The binder covered a patch of β-strands and connecting loops on a Cupin 2 conserved barrel domain protein from Actinomycetes, a surface where hydrophobic side chains lie among charged ones. Every structure and outcome here was computed, so statements about binding reflect the predicted quality of the interface and have no experiment behind them.

Target sequence: MPGRVWLQLNPGVRLKPRRVKGRTVIPLTQQPGTTQAWKIVIPTTKSNPEPRSHEGHEWLYVLSGRMRLVLGDRDLTLQPGEVVEFDTRIPHWFGSTGHEPAEVLSLFGRHGEETHTRAIGDSTPH

Starting 64-residue minibinder: GRVNGIDYEISVEVDAEGRRYLIIEITTPEGIRRLTAYDVTGYPPSEIARLARETLRYMLRVAQ

Predicted structure:
Amino acid sequence: MPGRVWLQLNPGVRLKPRRVKGRTVIPLTQQPGTTQAWKIVIPTTKSNPEPRSHEGHEWLYVLSGRMRLVLGDRDLTLQPGEVVEFDTRIPHWFGSTGHEPAEVLSLFGRHGEETHTRAIGDSTPH
Amino acid sequence: GRVNGIDYEISVEVDAEGRRYLIIEITTPEGIRRLTAYDVTGYPPSEIARLARETLRYMLRVAQ
Repeated sequence: MPGRVWLQLNPGVRLKPRRVKGRTVIPLTQQPGTTQAWKIVIPTTKSNPEPRSHEGHEWLYVLSGRMRLVLGDRDLTLQPGEVVEFDTRIPHWFGSTGHEPAEVLSLFGRHGEETHTRAIGDSTPH
Repeated sequence: GRVNGIDYEISVEVDAEGRRYLIIEITTPEGIRRLTAYDVTGYPPSEIARLARETLRYMLRVAQ
């Protein structure tokens, strides 16, 4: 290959919002690698938590609104500026508090990327 | 506990399946929480203590 690669700017390679289990997910990282970052927009909804476990590591940061996090036996409401970092083998679920929308930044590694997508992916068989 | 105006809590919790979690939480003077959690199932107590001390030291450093 030439020593320089042109970035393609067409619909097939654009970063665009996706719907995942009722949430809007905006991928923020573009390079293949071990760390992925998503912006997740969580609408107000009444969801029953369904904690899941998988190999990996995840870091969550609340950008706006408040987010409900079930982690192990803890059931927490996080406010803007708050951070949680955890081993995803711990049963976990995050989503709407039922009272307001939230925006959250999620960072996770390669293992967490694959399992994270399956765990929160809408329509993905389990 | 408390260091330099930052509150911290360290706990080890066990769930119904017998998994063991080390949870470290700090709260800044502004009231903002930072929490980290490890699966330490099967760790010797001395290794849990070491991990807790090292992690807390780091969390306190970056929060200041």

At the start, the binder's fourth strand paired with the target's backbone from V83 to D87. Its second and third strands reached target R74, and the third also lay against the loop holding target I90 and P91. Each design was made from the current lead and compared with it. Substituted positions always belong to the binder.

The first design, I to F at position 23, was predicted to make the binder bind better. On the third strand, the isoleucine had rested against target R74. The phenylalanine kept that contact and also reached target L71. A flat ring can lie along an arginine while covering a neighbouring leucine, which plausibly explains the gain. This became the current lead.

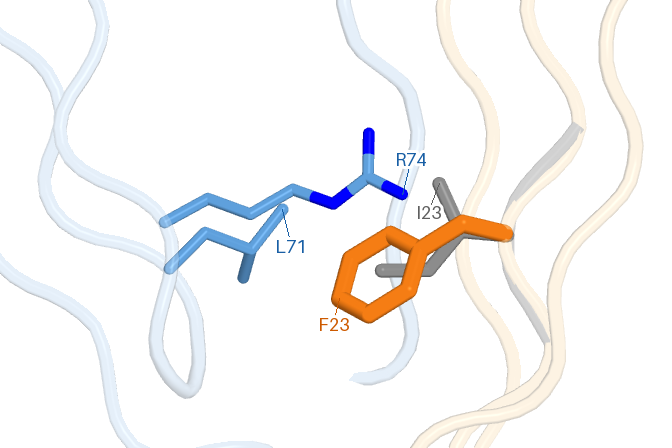
I to F at position 23 beside target L71 and R74, with the old side chain in gray, the new one in orange and target residues in blue. In every panel, a dashed line is a polar contact in that particular model; the text counts only contacts that most of the models share.

Once L to E at position 35 and T to Y at position 36 were introduced, the predicted interaction weakened sharply. Both lie on the pairing strand, where binder L35 had touched target V84 and binder T36 had hydrogen-bonded to the backbone of target E85. The complex could no longer be modelled reliably. A carboxylate in the leucine's hydrophobic surroundings is a reasonable suspect, but the tyrosine may have contributed. Neither was kept.

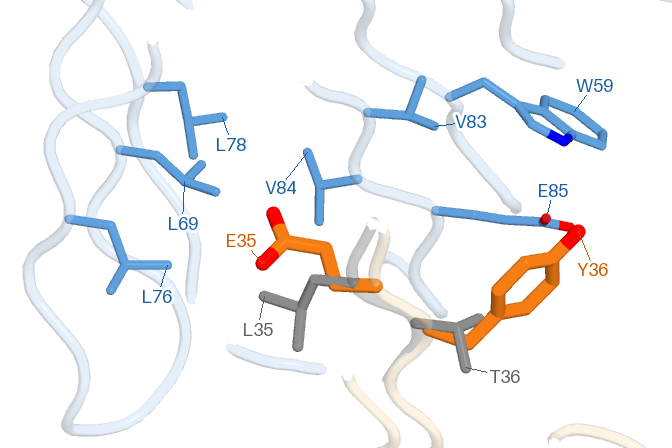
L to E at position 35 and T to Y at position 36, overlaid on the earlier pose near target V83, V84 and E85.

F to R at position 23 probably impaired binding, according to the prediction. The arginine traded the ring's packing on target L71 for a hydrogen bond to that residue's backbone, and it put a positive charge beside target R74. Binder S11 also lost its hydrogen bond to R74. Repulsion and poorer hydrophobic cover likely outweighed the new bond, and the phenylalanine stayed.

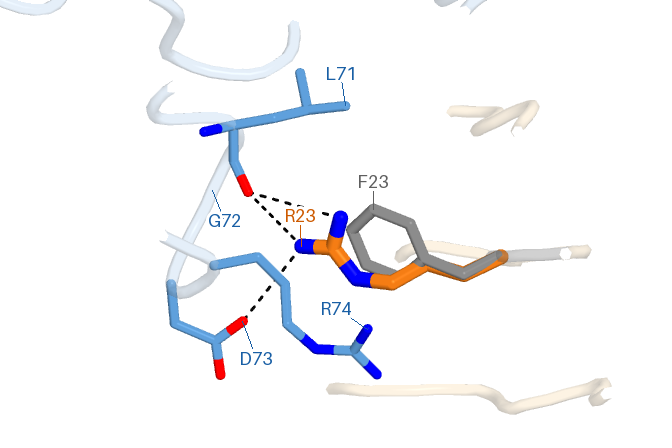
F to R at position 23 near target L71, G72, D73 and R74, with the old binder superimposed on the new pose.

With S to A at position 11 and A to V at position 37, the binder's engagement with the target was expected to suffer. Removing the serine hydroxyl on the second strand removed its hydrogen bond to target R74, although binder E9 picked up a salt bridge there. On the pairing strand, the valine touched target L71 and I90 instead of F86 and lost the backbone bond to D87, while binder F23 came off L71. Either substitution could have been responsible, and both were dropped.

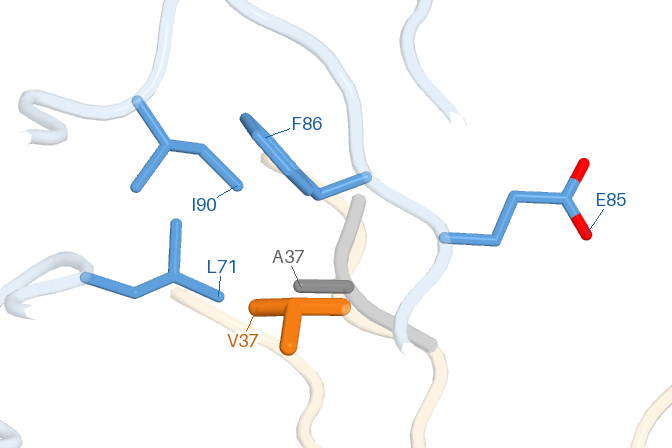
A to V at position 37 among target L71, E85, F86 and I90.

Within the binder, F to W at position 23 together with L to A at position 35 decreased the predicted affinity. The tryptophan kept the phenylalanine's contacts and added target L76, and binder E9 again paired with R74. The alanine preserved the backbone pairing but no longer reached target V84. That lost packing may have been the cost, though the tryptophan was never tested alone. The current lead was unchanged.

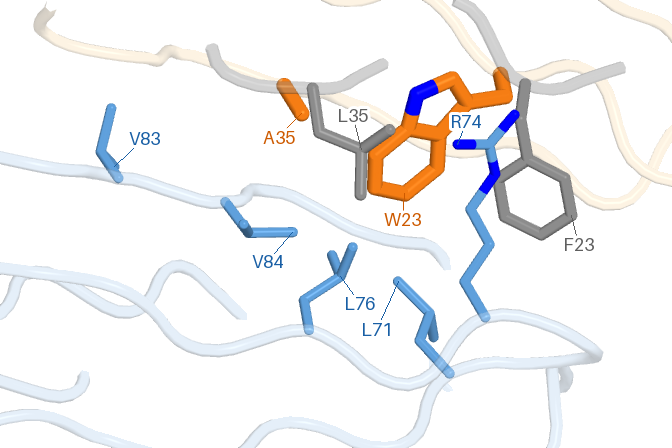
F to W at position 23 and L to A at position 35, with target L71, R74, L76, V83 and V84.

A to L at position 37 made the binder bind worse in the model. The leucine kept the backbone bonds to target E85 and D87, but like the valine it contacted L71 and I90 in place of F86, and binder F23 again lost L71. This suggests that a larger side chain here competes with the phenylalanine for the same patch. The alanine was retained.

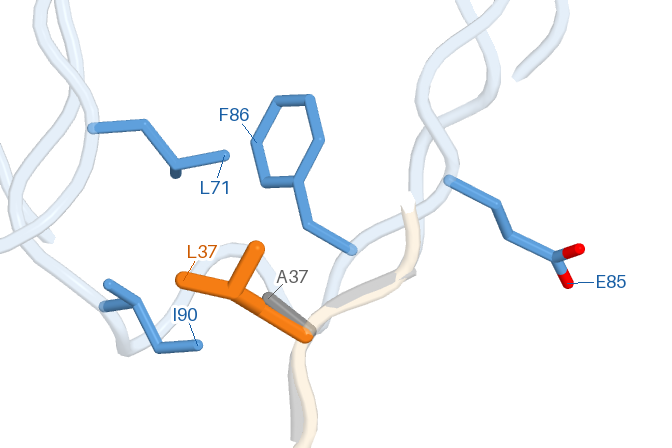
A to L at position 37 among target L71, E85, F86 and I90.

When L to I at position 35 and D to A at position 39 went in, the computed interaction strengthened. The isoleucine made the same contacts as the leucine, and its β-branched shape generally suits a strand. The aspartate had lain against target D87 and R89, whereas the alanine touched only D87, perhaps sparing an awkward meeting of acids. Elsewhere, binder E13 settled against target R74 and binder E25 formed a salt bridge with it. The credit could not be divided, and both substitutions entered the current lead.

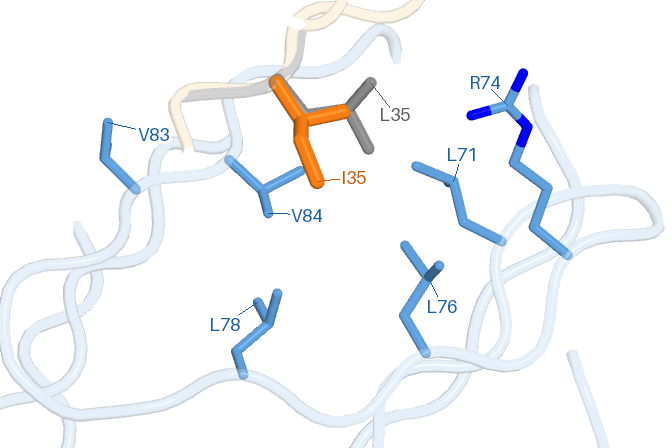
L to I at position 35, with target L71, R74, L76, L78, V83 and V84.

The combination of G to N at position 31 and R to L at position 34 probably hurt predicted binding. The asparagine kept the glycine's backbone hydrogen bond to target Q79, but the leucine only grazed target V83, which the arginine had packed against. Binder E13, Y21 and I32 also lost packing on target R74, G72 and G81, respectively. Such scattered losses hint at a small shift of the binder without showing which substitution caused it. The pair was discarded.

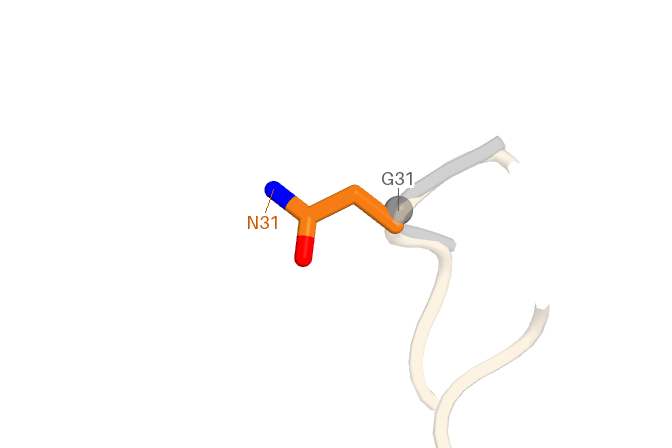
G to N at position 31, with no target residue near enough to be drawn.

If the binder took on E to R at position 13, its engagement was predicted to be roughly preserved. On the second strand, the glutamate had formed a salt bridge with target R74 while sitting close to the like-charged D73. The arginine reversed this, pairing with D73 and facing the positive R74, and binder S11 lost its hydrogen bond to R74. One mix of attraction and repulsion apparently replaced another, and the current lead stood.

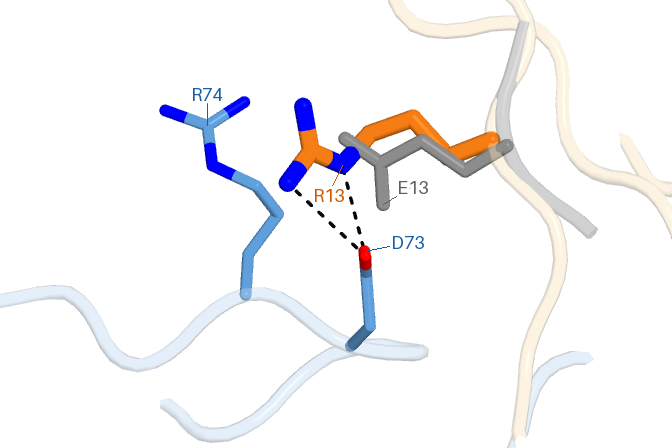
E to R at position 13 beside target D73 and R74.

I to K at position 35 with A to K at position 39 greatly decreased the predicted affinity. The isoleucine had packed on target V84 and the alanine on target D87, but with the lysines no dependable binding arrangement emerged. Both designs with a charge at position 35 had now lost the interface, which points to a need for a hydrophobic residue there, although each carried a second substitution. Neither lysine was kept.

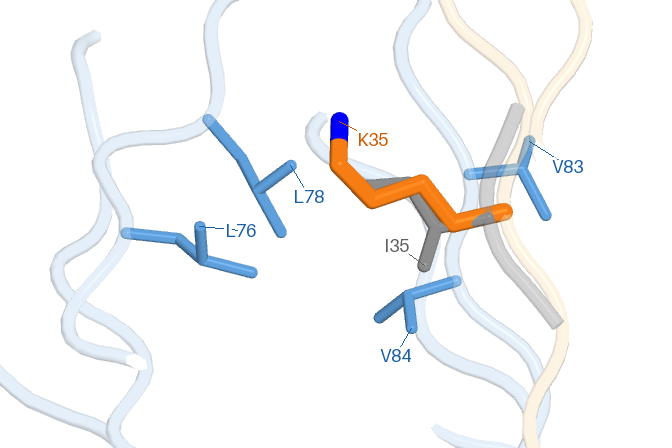
I to K at position 35 near target L76, L78, V83 and V84.

E to D at position 9 left the binder binding about the same in the model. This second-strand glutamate had only brushed target R74, and the shorter aspartate made no lasting contact, so there seems to have been little to lose. The current lead kept its glutamate.

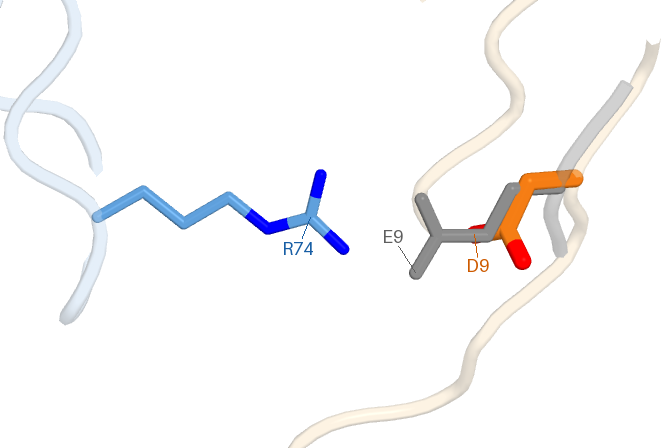
E to D at position 9 near target R74.

After Y to A at position 21, the predicted interaction persisted largely unaltered. The third-strand tyrosine had covered target G72, I90 and P91, and the alanine reached only I90. Meanwhile binder E13 moved its packing from target R74 to D73, hydrogen-bonding to that residue's backbone, and binder A37 touched target F86. These adjustments may have compensated, or the ring may have contributed little. The tyrosine stayed.

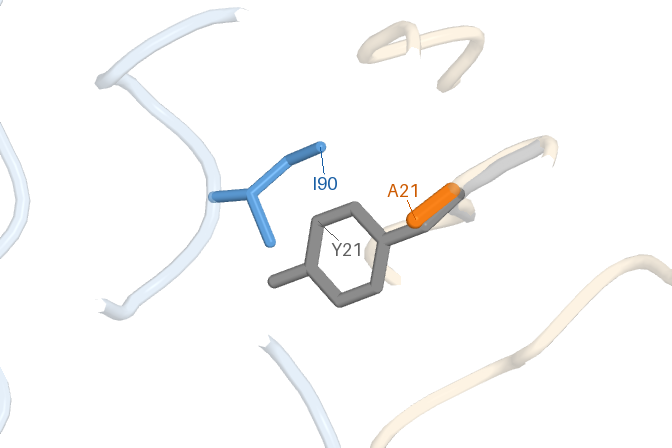
Y to A at position 21 beside target I90, with the old binder superimposed on the new pose.

R to D at position 33 was predicted to impair binding severely. On the pairing strand, the arginine had made a salt bridge with target E82 and a hydrogen bond to the backbone of target T77. The aspartate kept the main-chain bonds but lost both of these and set a negative charge beside E82. Binder G31 and I32 also let go of target Q79 and G81, and binder E13 stopped packing on R74. Turning attraction into repulsion likely loosened this end of the strand, and the arginine was retained.

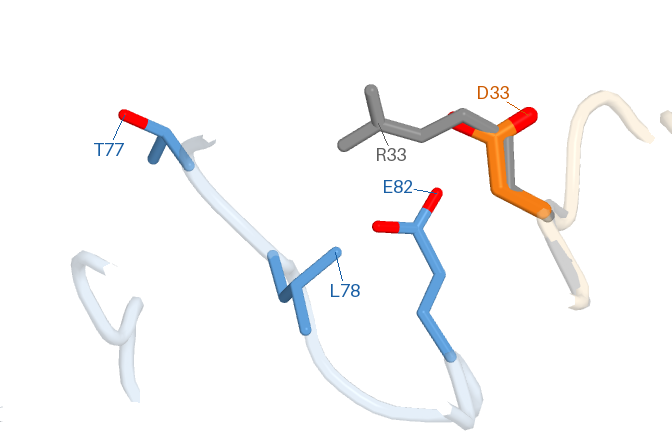
R to D at position 33 near target T77, L78 and E82.

With E to D at position 13, the binder's engagement was expected to be enhanced. The shorter acid kept the salt bridge to target R74 but no longer sat close to target D73. Relief of that repulsion, which resembled the mixed situation of the arginine tried here, seems to have outweighed losing some packing on R74 and the salt bridge from binder E25. This became the current lead.

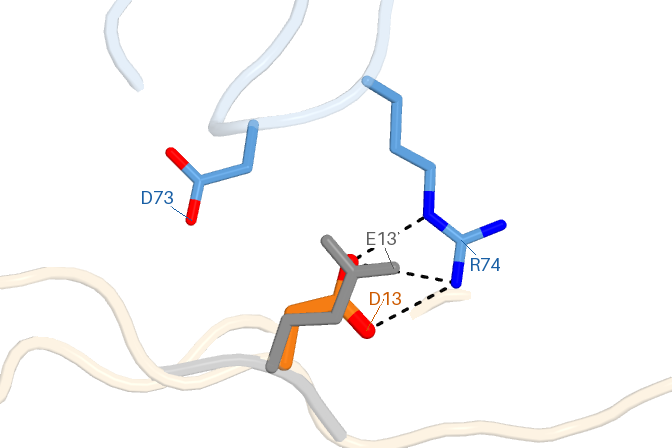
E to D at position 13 beside target D73 and R74.

Y to W at position 43 did not appreciably alter the predicted affinity. Neither ring, in this binder loop, made sustained contact with the target. Binder F23 shifted from target L71 to L76, apparently an even exchange, and the substitution was not adopted.

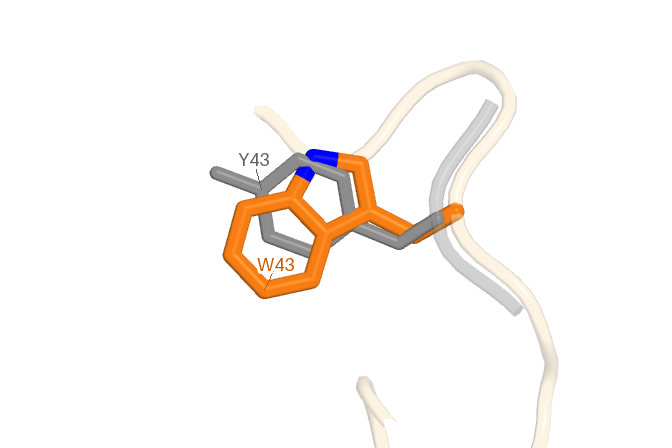
Y to W at position 43, with no target residue near enough to be drawn.

I to S at position 10 made little difference to modelled binding. Although it lies on the second strand next to binder S11, neither side chain engaged the target consistently, which probably explains the indifference. The isoleucine remained.

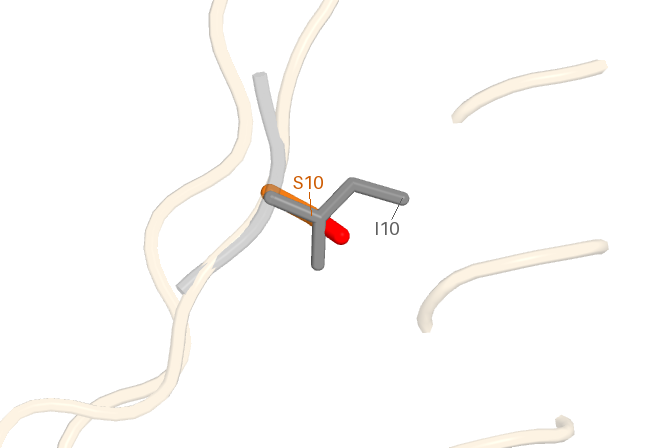
I to S at position 10, with no target residue close enough to appear.

Once E to D at position 9 and T to R at position 36 were introduced, the predicted interaction strengthened. Position 9 stayed clear of the target. At position 36, the threonine's hydrogen bond to the backbone of target E85 gave way to an arginine that lay along E85 and formed a salt bridge with it. Since the aspartate alone had been neutral in an earlier lead, the arginine was the likely source of the gain. Both were kept.

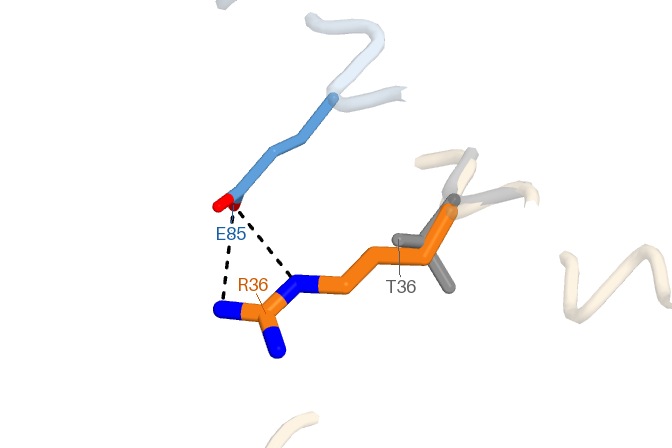
T to R at position 36 beside target E85.

That last design was the best overall, with a confidently modelled interface and far better predicted binding than the start. It carried D9, D13, F23, I35, R36 and A39.

Final sequence: GRVNGIDYDISVDVDAEGRRYLFIEITTPEGIRRIRAYAVTGYPPSEIARLARETLRYMLRVAQ

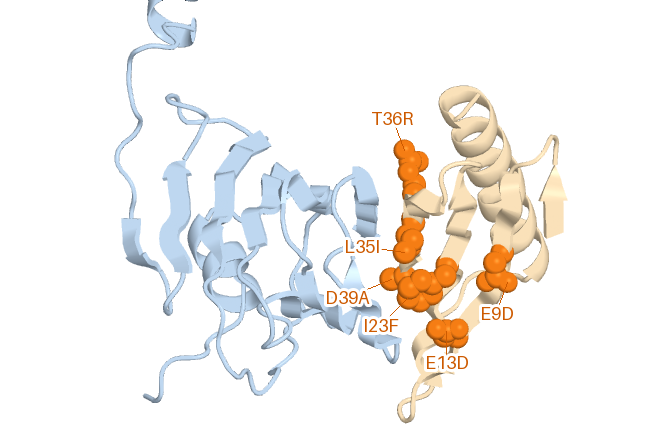
The final complex, with the target in pale blue, the binder in pale orange and side chains that differ from the start as orange spheres.

For this target, the predictions favor a binder strand paired with the backbone from V83 to D87, with arginines at binder positions 33 and 36 to meet target E82 and E85. Between them, position 35 appears to want a hydrophobic residue large enough to reach target V84, such as isoleucine. Alanine suits position 37 and was also present at 39 in the best designs. Around target R74, the favored set is phenylalanine at 23, also covering target L71, serine at 11 for a hydrogen bond, and aspartate at 13, short enough to stay clear of target D73. The predictions argue against an acid at 33, arginine at 23, bulk at 37 and, less certainly, any charge at 35. Positions 9, 10, 21 and 43 tolerated the substitutions tried.